The surface this antibody covers is a mostly helical patch on a relaxase/mobilization nuclease domain protein from Peptoniphilaceae. An isoleucine and several aromatic rings give the patch a greasy character, while glutamates and a lysine add charge.

The target sequence: MKSLSQDMENVNTINKYREIYKYHKKNPEDKQFAEEYYSELSVYKIAAKEILENYKKLPNTKEILSNLDKLQEKKNTLMQEYSSSKSTMDEFYKIRKNYGIYMDKEMER

The starting antibody Fv: VH: QVQLVQSGAEVKKPGASVKVSCETSGYPFKFYAVSWVRQAPGHGLEWMGWIRAIFDEINYAQKLQGRVTMTTDTSTSTAYMELRSLRSDDTAVYYCARLNMRTGSLDYWGQGTLVTVSS VL: DIQMTQSPSSVSASVGDRVTITCRASQGISNGLAWFQHKPGKAPKLLIYAASKLASGVPSRFSGSGSGTDFTLTISSLQPEDFATYYCQQYYSDPITFGQGTRLEIK

This is the structural model for those sequences.
Amino acid sequence: MKSLSQDMENVNTINKYREIYKYHKKNPEDKQFAEEYYSELSVYKIAAKEILENYKKLPNTKEILSNLDKLQEKKNTLMQEYSSSKSTMDEFYKIRKNYGIYMDKEMER
Amino acid sequence: QVQLVQSGAEVKKPGASVKVSCETSGYPFKFYAVSWVRQAPGHGLEWMGWIRAIFDEINYAQKLQGRVTMTTDTSTSTAYMELRSLRSDDTAVYYCARLNMRTGSLDYWGQGTLVTVSS
Amino acid sequence: DIQMTQSPSSVSASVGDRVTITCRASQGISNGLAWFQHKPGKAPKLLIYAASKLASGVPSRFSGSGSGTDFTLTISSLQPEDFATYYCQQYYSDPITFGQGTRLEIK
């Protein structure tokens, strides 16, 4: 099991490079951009994969999607219980969902 | 189709400030650094610094630290360079150029903005 | 700071000539070097990056060579539109620095 420090570093990496990743996925024909940001895209993919692997015991994507309203309510409750300290669990669900969509497209190829 | 279009020439007195704009088109502005380079009459090219919007990254030439401010407006894809406390030796043509952060090349340039500092 | 010294400061040549311009860095810069063409009243134009790679849309008569501290720009057969000032630029380390320029004039 990876340390909490490593998980936070991976989440920070994902958040830092998210816009770069989204642009690349939307514009795969822009080869200059992909070359410019090759390292950042690679680090993003590694960090996202590690987060998904560390939290693969979470409910499957189907169950998470079917309970999105309940997850939003739980997010609000968790934020309240943990005072002003951020909760990383809601961020992990967002990252996992985005990464899962990406992996599904890659597998269809 | 990449274009960088700069604001017009300016005449300033010593001690004043100047702000030059660089409106870009034809590429995803937020992800590329804009570098500022100037050329004084009879001199070579002098690098002033660069700014990249995606990470709010700025790097000023040490010689100009404290006198220069670079900003961006991503909604208009425009970069700005402000130089304060102008001196006569700040008279130059000021260029913006797109910086490829991986290779360091300045692949597309604006047309230049003449700033004249005279009493 | 890494100083870039160009040689010669000016050169006179005829259309069709082979011209070489050199650039020396004050310390090693690997292949972190670019060449620019600059004509009066126009923006500089990138010719060569990574010491030897031709920029998009640049004629093949332009070539670059070298690594470390010594670099060369070569124009294999000079054309009328090639009369300009040429600058080398290092981007190996900040601050980015330029050579002082080489003026290429018609003989």

HC and LC mark the binder's heavy and light chains, and residues without either tag belong to the target. Numbering runs sequentially along each chain. Every structure and change in binding here is predicted, not measured.

At the start, HC Phe31, HC Ile54 and HC Phe55 gather around the target's Ile20. HC Lys30 forms a salt bridge with Glu19, and the third heavy-chain loop, CDR-H3, reaches Glu35 and Glu36.

## HC positions 32, 52 and 55

HC Tyr32 grazes Gln32 and Phe33, HC Arg52 brushes Tyr37, and HC Phe55 rests against Lys16, Tyr17 and Ile20. How do HC Tyr32 to Val, HC Arg52 to Val and HC Phe55 to Tyr together alter recognition?

Predicted recognition worsens, so the starting design remains the current lead. The variant has no reliable pose to explain the loss.

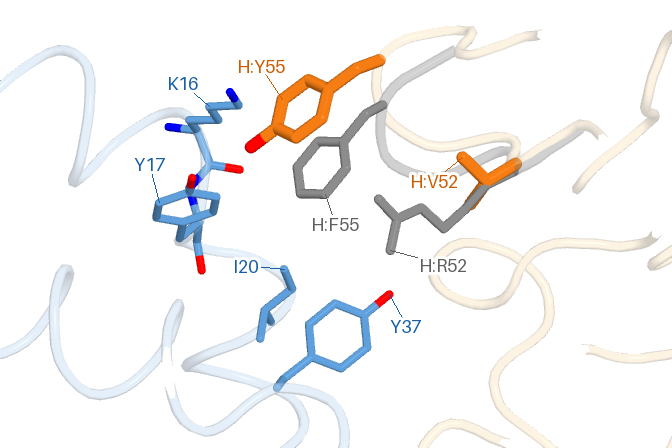
HC Phe55 to Tyr and HC Arg52 to Val on the earlier pose, with old side chains gray, new ones orange, and the target's Lys16, Tyr17, Ile20 and Tyr37 blue. Throughout, dashed lines are the polar contacts of just the one model drawn; a bond that most other predictions lack is treated as absent in the text.

## HC position 55

Does HC Phe55 to Tyr alone, at that same contact with Lys16, Tyr17 and Ile20, help or hurt?

It hurts predicted binding, again leaving no trustworthy pose. Tyrosine adds only a hydroxyl, which may be costly to bury against this greasy surface.

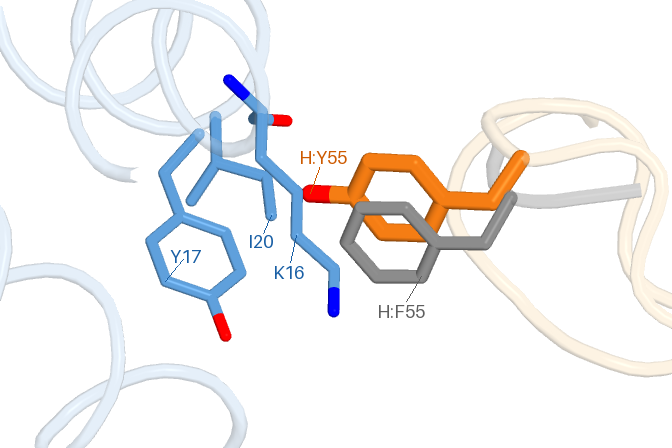
HC Phe55 to Tyr on the earlier pose, beside Lys16, Tyr17 and Ile20.

## HC position 103

HC Thr103 has no stable contact with the target. Would HC Thr103 to Arg strengthen, weaken or preserve binding?

It strengthens predicted binding, and this variant becomes the current lead. The arginine forms a salt bridge with Glu35, probably reaching a charge that short, neutral threonine cannot use. The binder also shifts, and HC Arg98 gains a hydrogen bond to Gln32.

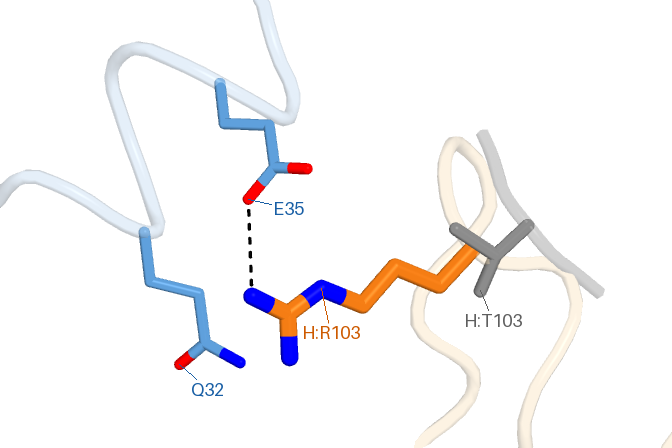
HC Thr103 to Arg, with Gln32 and Glu35.

## HC positions 101 and 102, LC position 91

HC Met101 and HC Arg102 both hydrogen-bond to Glu36 through their backbones, and the arginine lies against Glu35 and Glu36. LC Tyr91 has no steady partner on the target. What do HC Met101 to Phe, HC Arg102 to Pro and LC Tyr91 to Phe do to affinity?

They raise predicted affinity, and all three carry forward. In an adjusted pose, HC Phe101 keeps the backbone bond, HC Pro102 sits against Glu36, and LC Phe91 still lacks a steady contact. Proline may stiffen the loop, but no single mutation can take the credit.

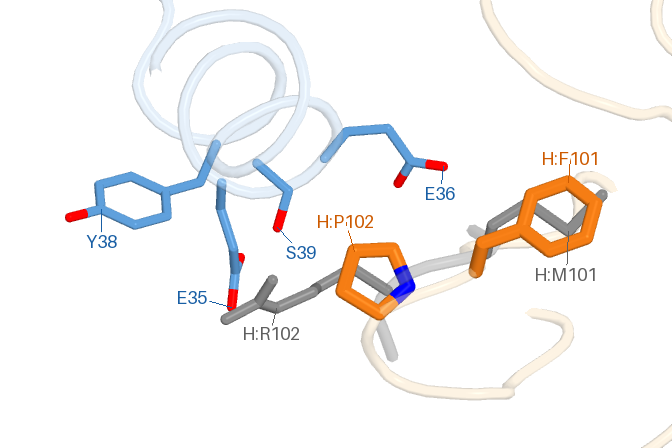
HC Arg102 to Pro and HC Met101 to Phe, near Glu35 and Glu36.

## HC position 32

HC Tyr32 now leans on Glu36 and hydrogen-bonds to the backbone of Phe33. Does HC Tyr32 to His push affinity up or down?

Down, by prediction. Histidine hydrogen-bonds to Glu36, and HC Arg52 gains a salt bridge there, but HC Phe101 loses its backbone bond and HC Ile54 leaves Glu19. The smaller ring seems to trade existing contacts for less useful ones.

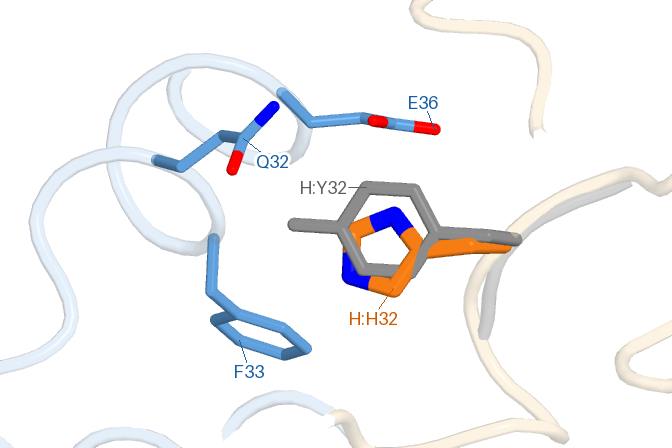
HC Tyr32 to His, with Gln32, Phe33 and Glu36.

## HC position 100

HC Asn100 only skims Gln32 and Glu36. How does HC Asn100 to Ser change recognition?

Modelled recognition improves, making this the current lead. The binder resettles and serine hydrogen-bonds to Glu36, perhaps because a compact hydroxyl fits beside the carboxylate more easily than an amide does.

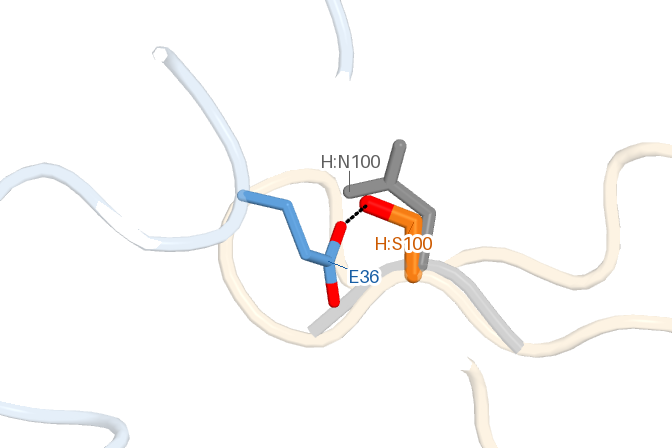
HC Asn100 to Ser beside Glu36, with the old binder laid onto the new pose.

## HC positions 50, 52 and 100

HC Trp50 makes no lasting target contact, while HC Arg52 hydrogen-bonds to Tyr37 and HC Ser100 to Glu36. Do HC Trp50 to Leu, HC Arg52 to Gly and HC Ser100 to Phe help or hurt?

They hurt predicted binding badly, and no dependable pose emerges. Removing two hydrogen-bonding side chains is a plausible cause, though the tryptophan may also support the loops.

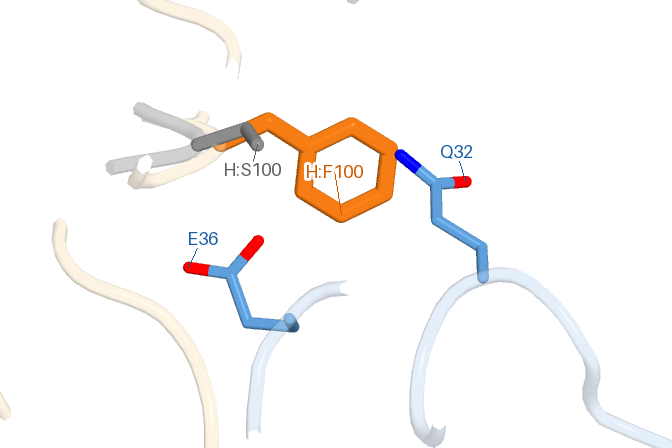
HC Ser100 to Phe on the earlier pose, near Gln32 and Glu36.

## HC positions 31 and 103, LC position 91

HC Phe31 nestles among Glu19, Ile20, Tyr23, Phe33 and Tyr37, HC Arg103 pairs with Glu35, and LC Phe91 has no regular contact. Would HC Phe31 to Tyr, HC Arg103 to Asn and LC Phe91 to Val strengthen, weaken or preserve binding?

They weaken it sharply, by this estimate. The tyrosine keeps the packing and adds a hydrogen bond to Glu19, while the valine brushes Asn98 and Ile101 in a shifted pose. HC Asn103 loses the salt bridge, a likely but unisolated contributor.

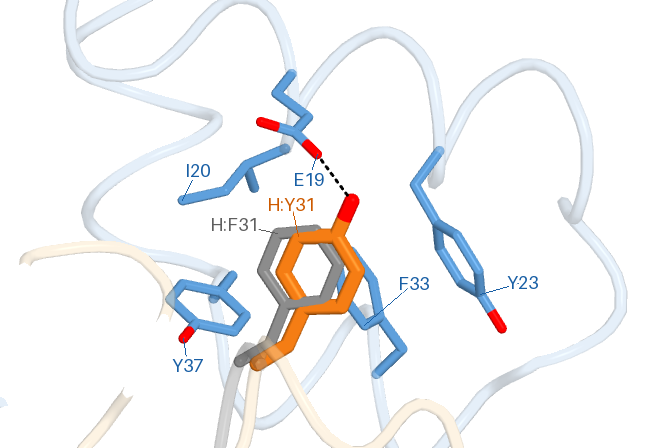
HC Phe31 to Tyr among Glu19, Ile20, Tyr23, Phe33 and Tyr37, with the old binder laid onto the new pose.

## LC position 94

LC Asp94 has no consistent hold on the target. What does LC Asp94 to Gly do to affinity?

Predicted affinity holds about steady, and the current lead stays. The pose moves, but glycine finds no partner either.

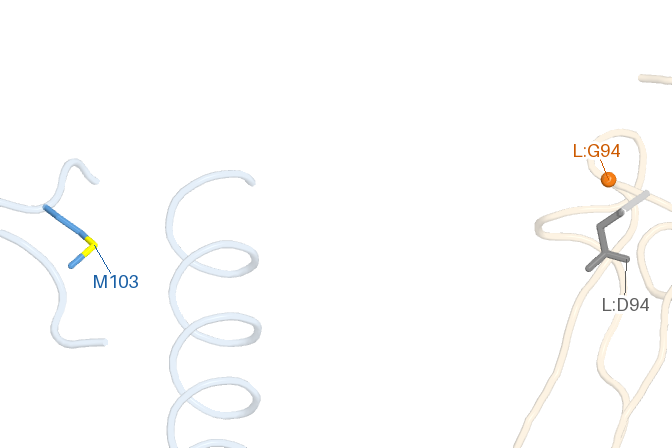
LC Asp94 to Gly, with the target's Met103.

## LC position 93

LC Ser93 also lacks a stable contact. Does LC Ser93 to Asn move affinity up or down?

Neither, the prediction suggests, so it is not kept. Despite a change of pose, asparagine seems just as uninvolved.

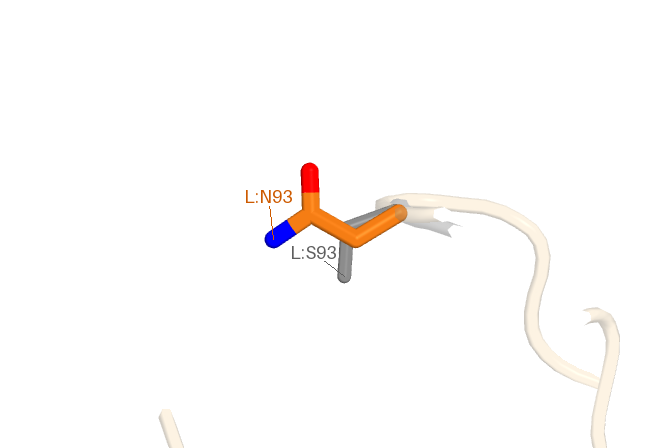
LC Ser93 to Asn, with no target residue close enough to draw.

## LC position 91

LC Phe91 does not steadily touch the target. How does LC Phe91 to Leu alter recognition?

Predicted recognition worsens. Leucine makes no steady contact either, but the binder shifts. Despite some new contacts, the hydrogen bonds from HC Arg98 and HC Ser100 disappear, as does the packing of HC Tyr32. The aromatic ring may help position CDR-H3 from behind.

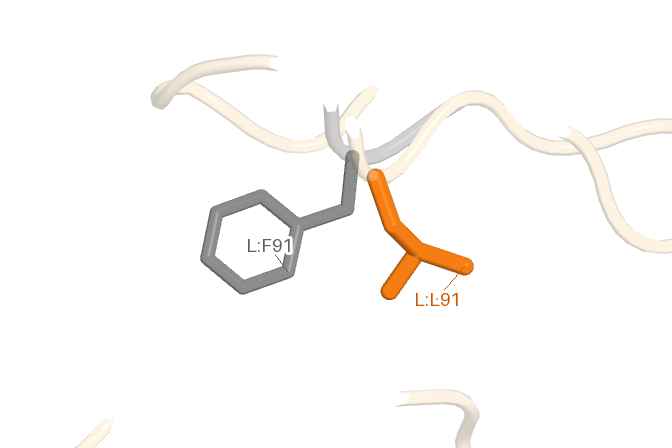
LC Phe91 to Leu, with the old binder laid onto the new pose and no target residue in range.

## HC position 31

HC Phe31 contacts Glu19, Ile20, Tyr23, Phe33 and Tyr37. Is HC Phe31 to Thr helpful, harmful or neutral?

It is very harmful to predicted binding, and the pose becomes uncertain. A small polar side chain probably cannot cover the hydrophobic surface that the ring does.

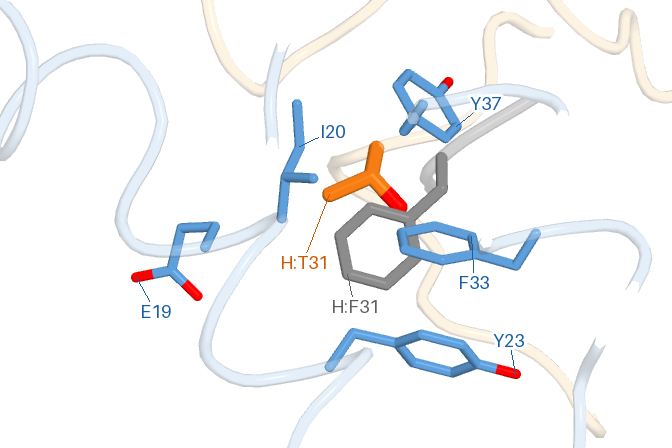
HC Phe31 to Thr, with Glu19, Ile20, Tyr23, Phe33 and Tyr37.

## HC positions 54 and 102, LC position 94

HC Ile54 lies against Glu19 and Ile20. HC Pro102 touches Glu36 and bonds through its backbone to Arg109, while LC Asp94 remains unengaged. Would HC Ile54 to Val, HC Pro102 to Arg and LC Asp94 to Asn strengthen, weaken or preserve binding?

They roughly preserve predicted binding and are not adopted. Valine only grazes Glu19 and Tyr37, and HC Asp107 loses a hydrogen bond to Gln32. Arginine may compensate by lying along Glu35 and Glu36 and bonding to the Glu35 backbone.

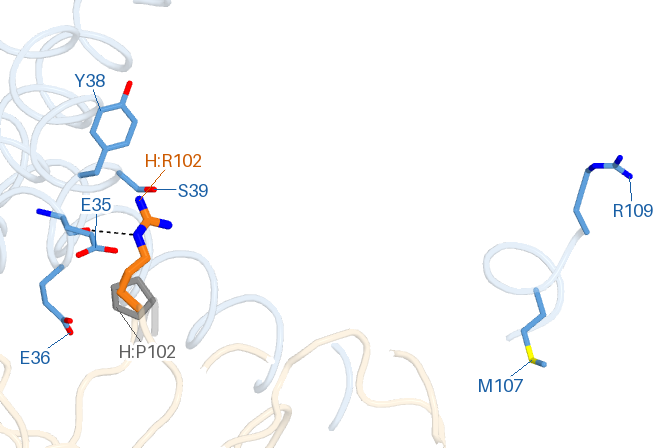
HC Pro102 to Arg, with target residues including Glu35, Glu36 and Arg109.

## HC position 28

HC Pro28 rests on Tyr23. What does HC Pro28 to Ile do to affinity?

It lowers computed affinity. The pose shifts, but isoleucine still meets Tyr23 and HC Phe55 even gains contact with Tyr37, so the contacts do not explain the drop.

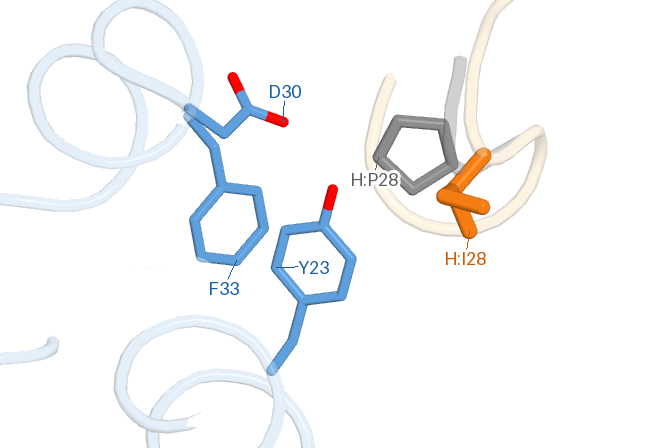
HC Pro28 to Ile, with Tyr23, Asp30 and Phe33.

## HC position 98

HC Arg98 hydrogen-bonds to Gln32. Does HC Arg98 to Lys send affinity up or down?

Far down, in the prediction. Lysine keeps the charge but loses the contact. As the binder moves, the hydrogen bonds from HC Ser100 and HC Asp107 and the HC Arg103 salt bridge go too. Arginine's longer reach and branched tip may organize this whole network.

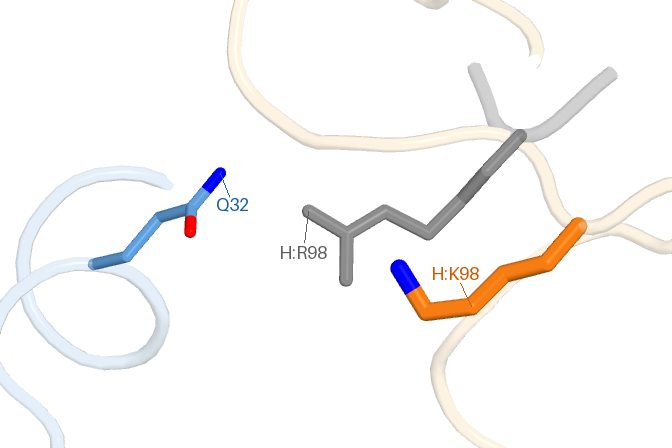
HC Arg98 to Lys, beside Gln32.

## HC positions 32, 100 and 102

HC Tyr32 and HC Pro102 press against Glu36, and HC Ser100 hydrogen-bonds to it. How do HC Tyr32 to Val, HC Ser100 to Tyr and HC Pro102 to Asn affect recognition?

Predicted recognition is essentially unchanged, and the current lead stands. Valine loses contact, but the new tyrosine covers Gln32 and Glu36, and asparagine meets Glu35 and Glu36, with a backbone bond to the latter. These gains plausibly offset the losses.

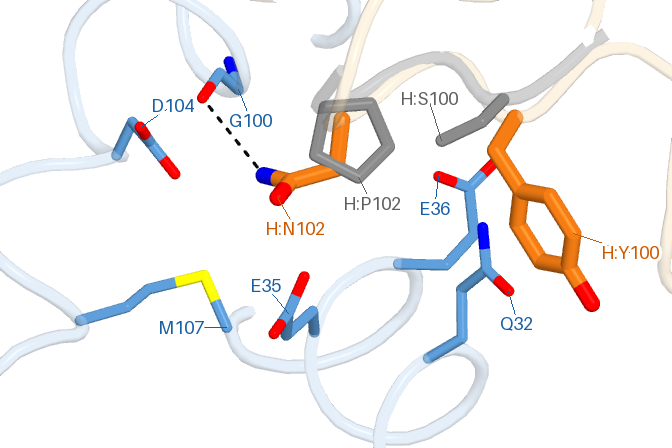
HC Pro102 to Asn and HC Ser100 to Tyr near Gln32, Glu35 and Glu36, with the old binder laid onto the new pose.

## HC position 32 revisited

In the current lead, HC Tyr32 still leans on Glu36. Does HC Tyr32 to Leu help or hurt?

It hurts predicted binding severely. Leucine has no steady contact, and although the shifted binder gains others, hydrogen bonds from HC Arg98, HC Ser100 and HC Phe101 vanish. The tyrosine appears hard to replace without compensating changes nearby.

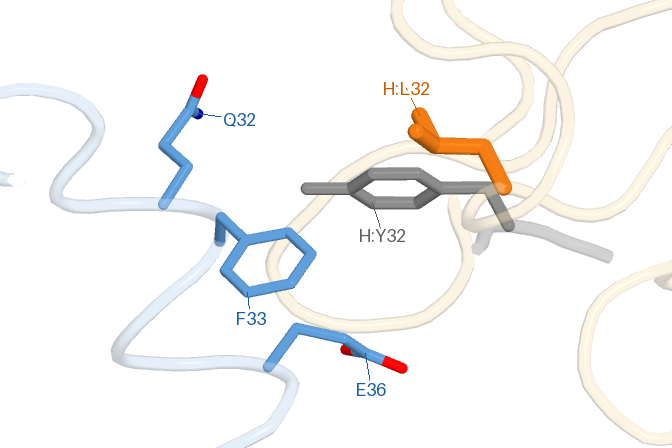
HC Tyr32 to Leu, with Gln32, Phe33 and Glu36.

## HC positions 31, 55 and 100

HC Phe31 and HC Phe55 cover the patch around Ile20, and HC Ser100 bonds to Glu36. Would HC Phe31 to Ile, HC Phe55 to Arg and HC Ser100 to Gly strengthen, weaken or preserve binding?

They greatly weaken predicted binding, leaving no credible pose. Losing both rings and a hydroxyl probably undermines the greasy and polar contacts at once.

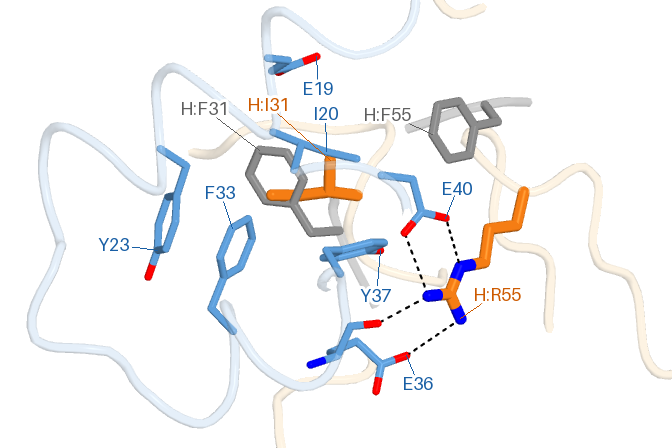
HC Phe31 to Ile and HC Phe55 to Arg, with target residues including Ile20, Tyr23, Phe33 and Tyr37.

## What the target wants

The best design combines HC Asn100 to Ser, HC Met101 to Phe, HC Arg102 to Pro, HC Thr103 to Arg and LC Tyr91 to Phe. It is predicted to be far better than the start, with moderate confidence in its modelled interface.

Its sequence: VH: QVQLVQSGAEVKKPGASVKVSCETSGYPFKFYAVSWVRQAPGHGLEWMGWIRAIFDEINYAQKLQGRVTMTTDTSTSTAYMELRSLRSDDTAVYYCARLSFPRGSLDYWGQGTLVTVSS VL: DIQMTQSPSSVSASVGDRVTITCRASQGISNGLAWFQHKPGKAPKLLIYAASKLASGVPSRFSGSGSGTDFTLTISSLQPEDFATYYCQQFYSDPITFGQGTRLEIK

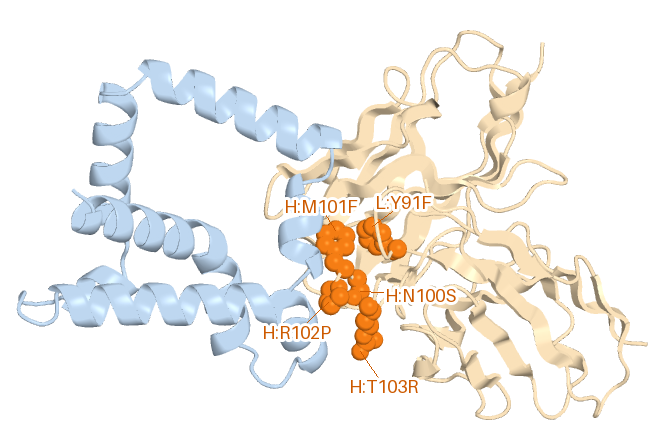
The final complex, with the target pale blue, the binder pale orange and the mutated side chains as orange spheres.

Around Ile20, the predictions favor hydrophobic cover from HC Phe31 and HC Phe55, flanked by HC Pro28 on Tyr23. On the polar side, they favor HC Arg98 for Gln32, HC Arg103 for Glu35, and the small hydroxyl of HC Ser100 with the ring of HC Tyr32 for Glu36. At LC position 91 they prefer phenylalanine to leucine, apparently as indirect support, while LC positions 93 and 94 tolerate the changes tried.

The predictions argue against shrinking HC Phe31, making HC Phe55 more polar, or replacing HC Tyr32 on its own. They also warn against treating lysine as a stand-in for HC Arg98, where positive charge alone does not seem to be enough.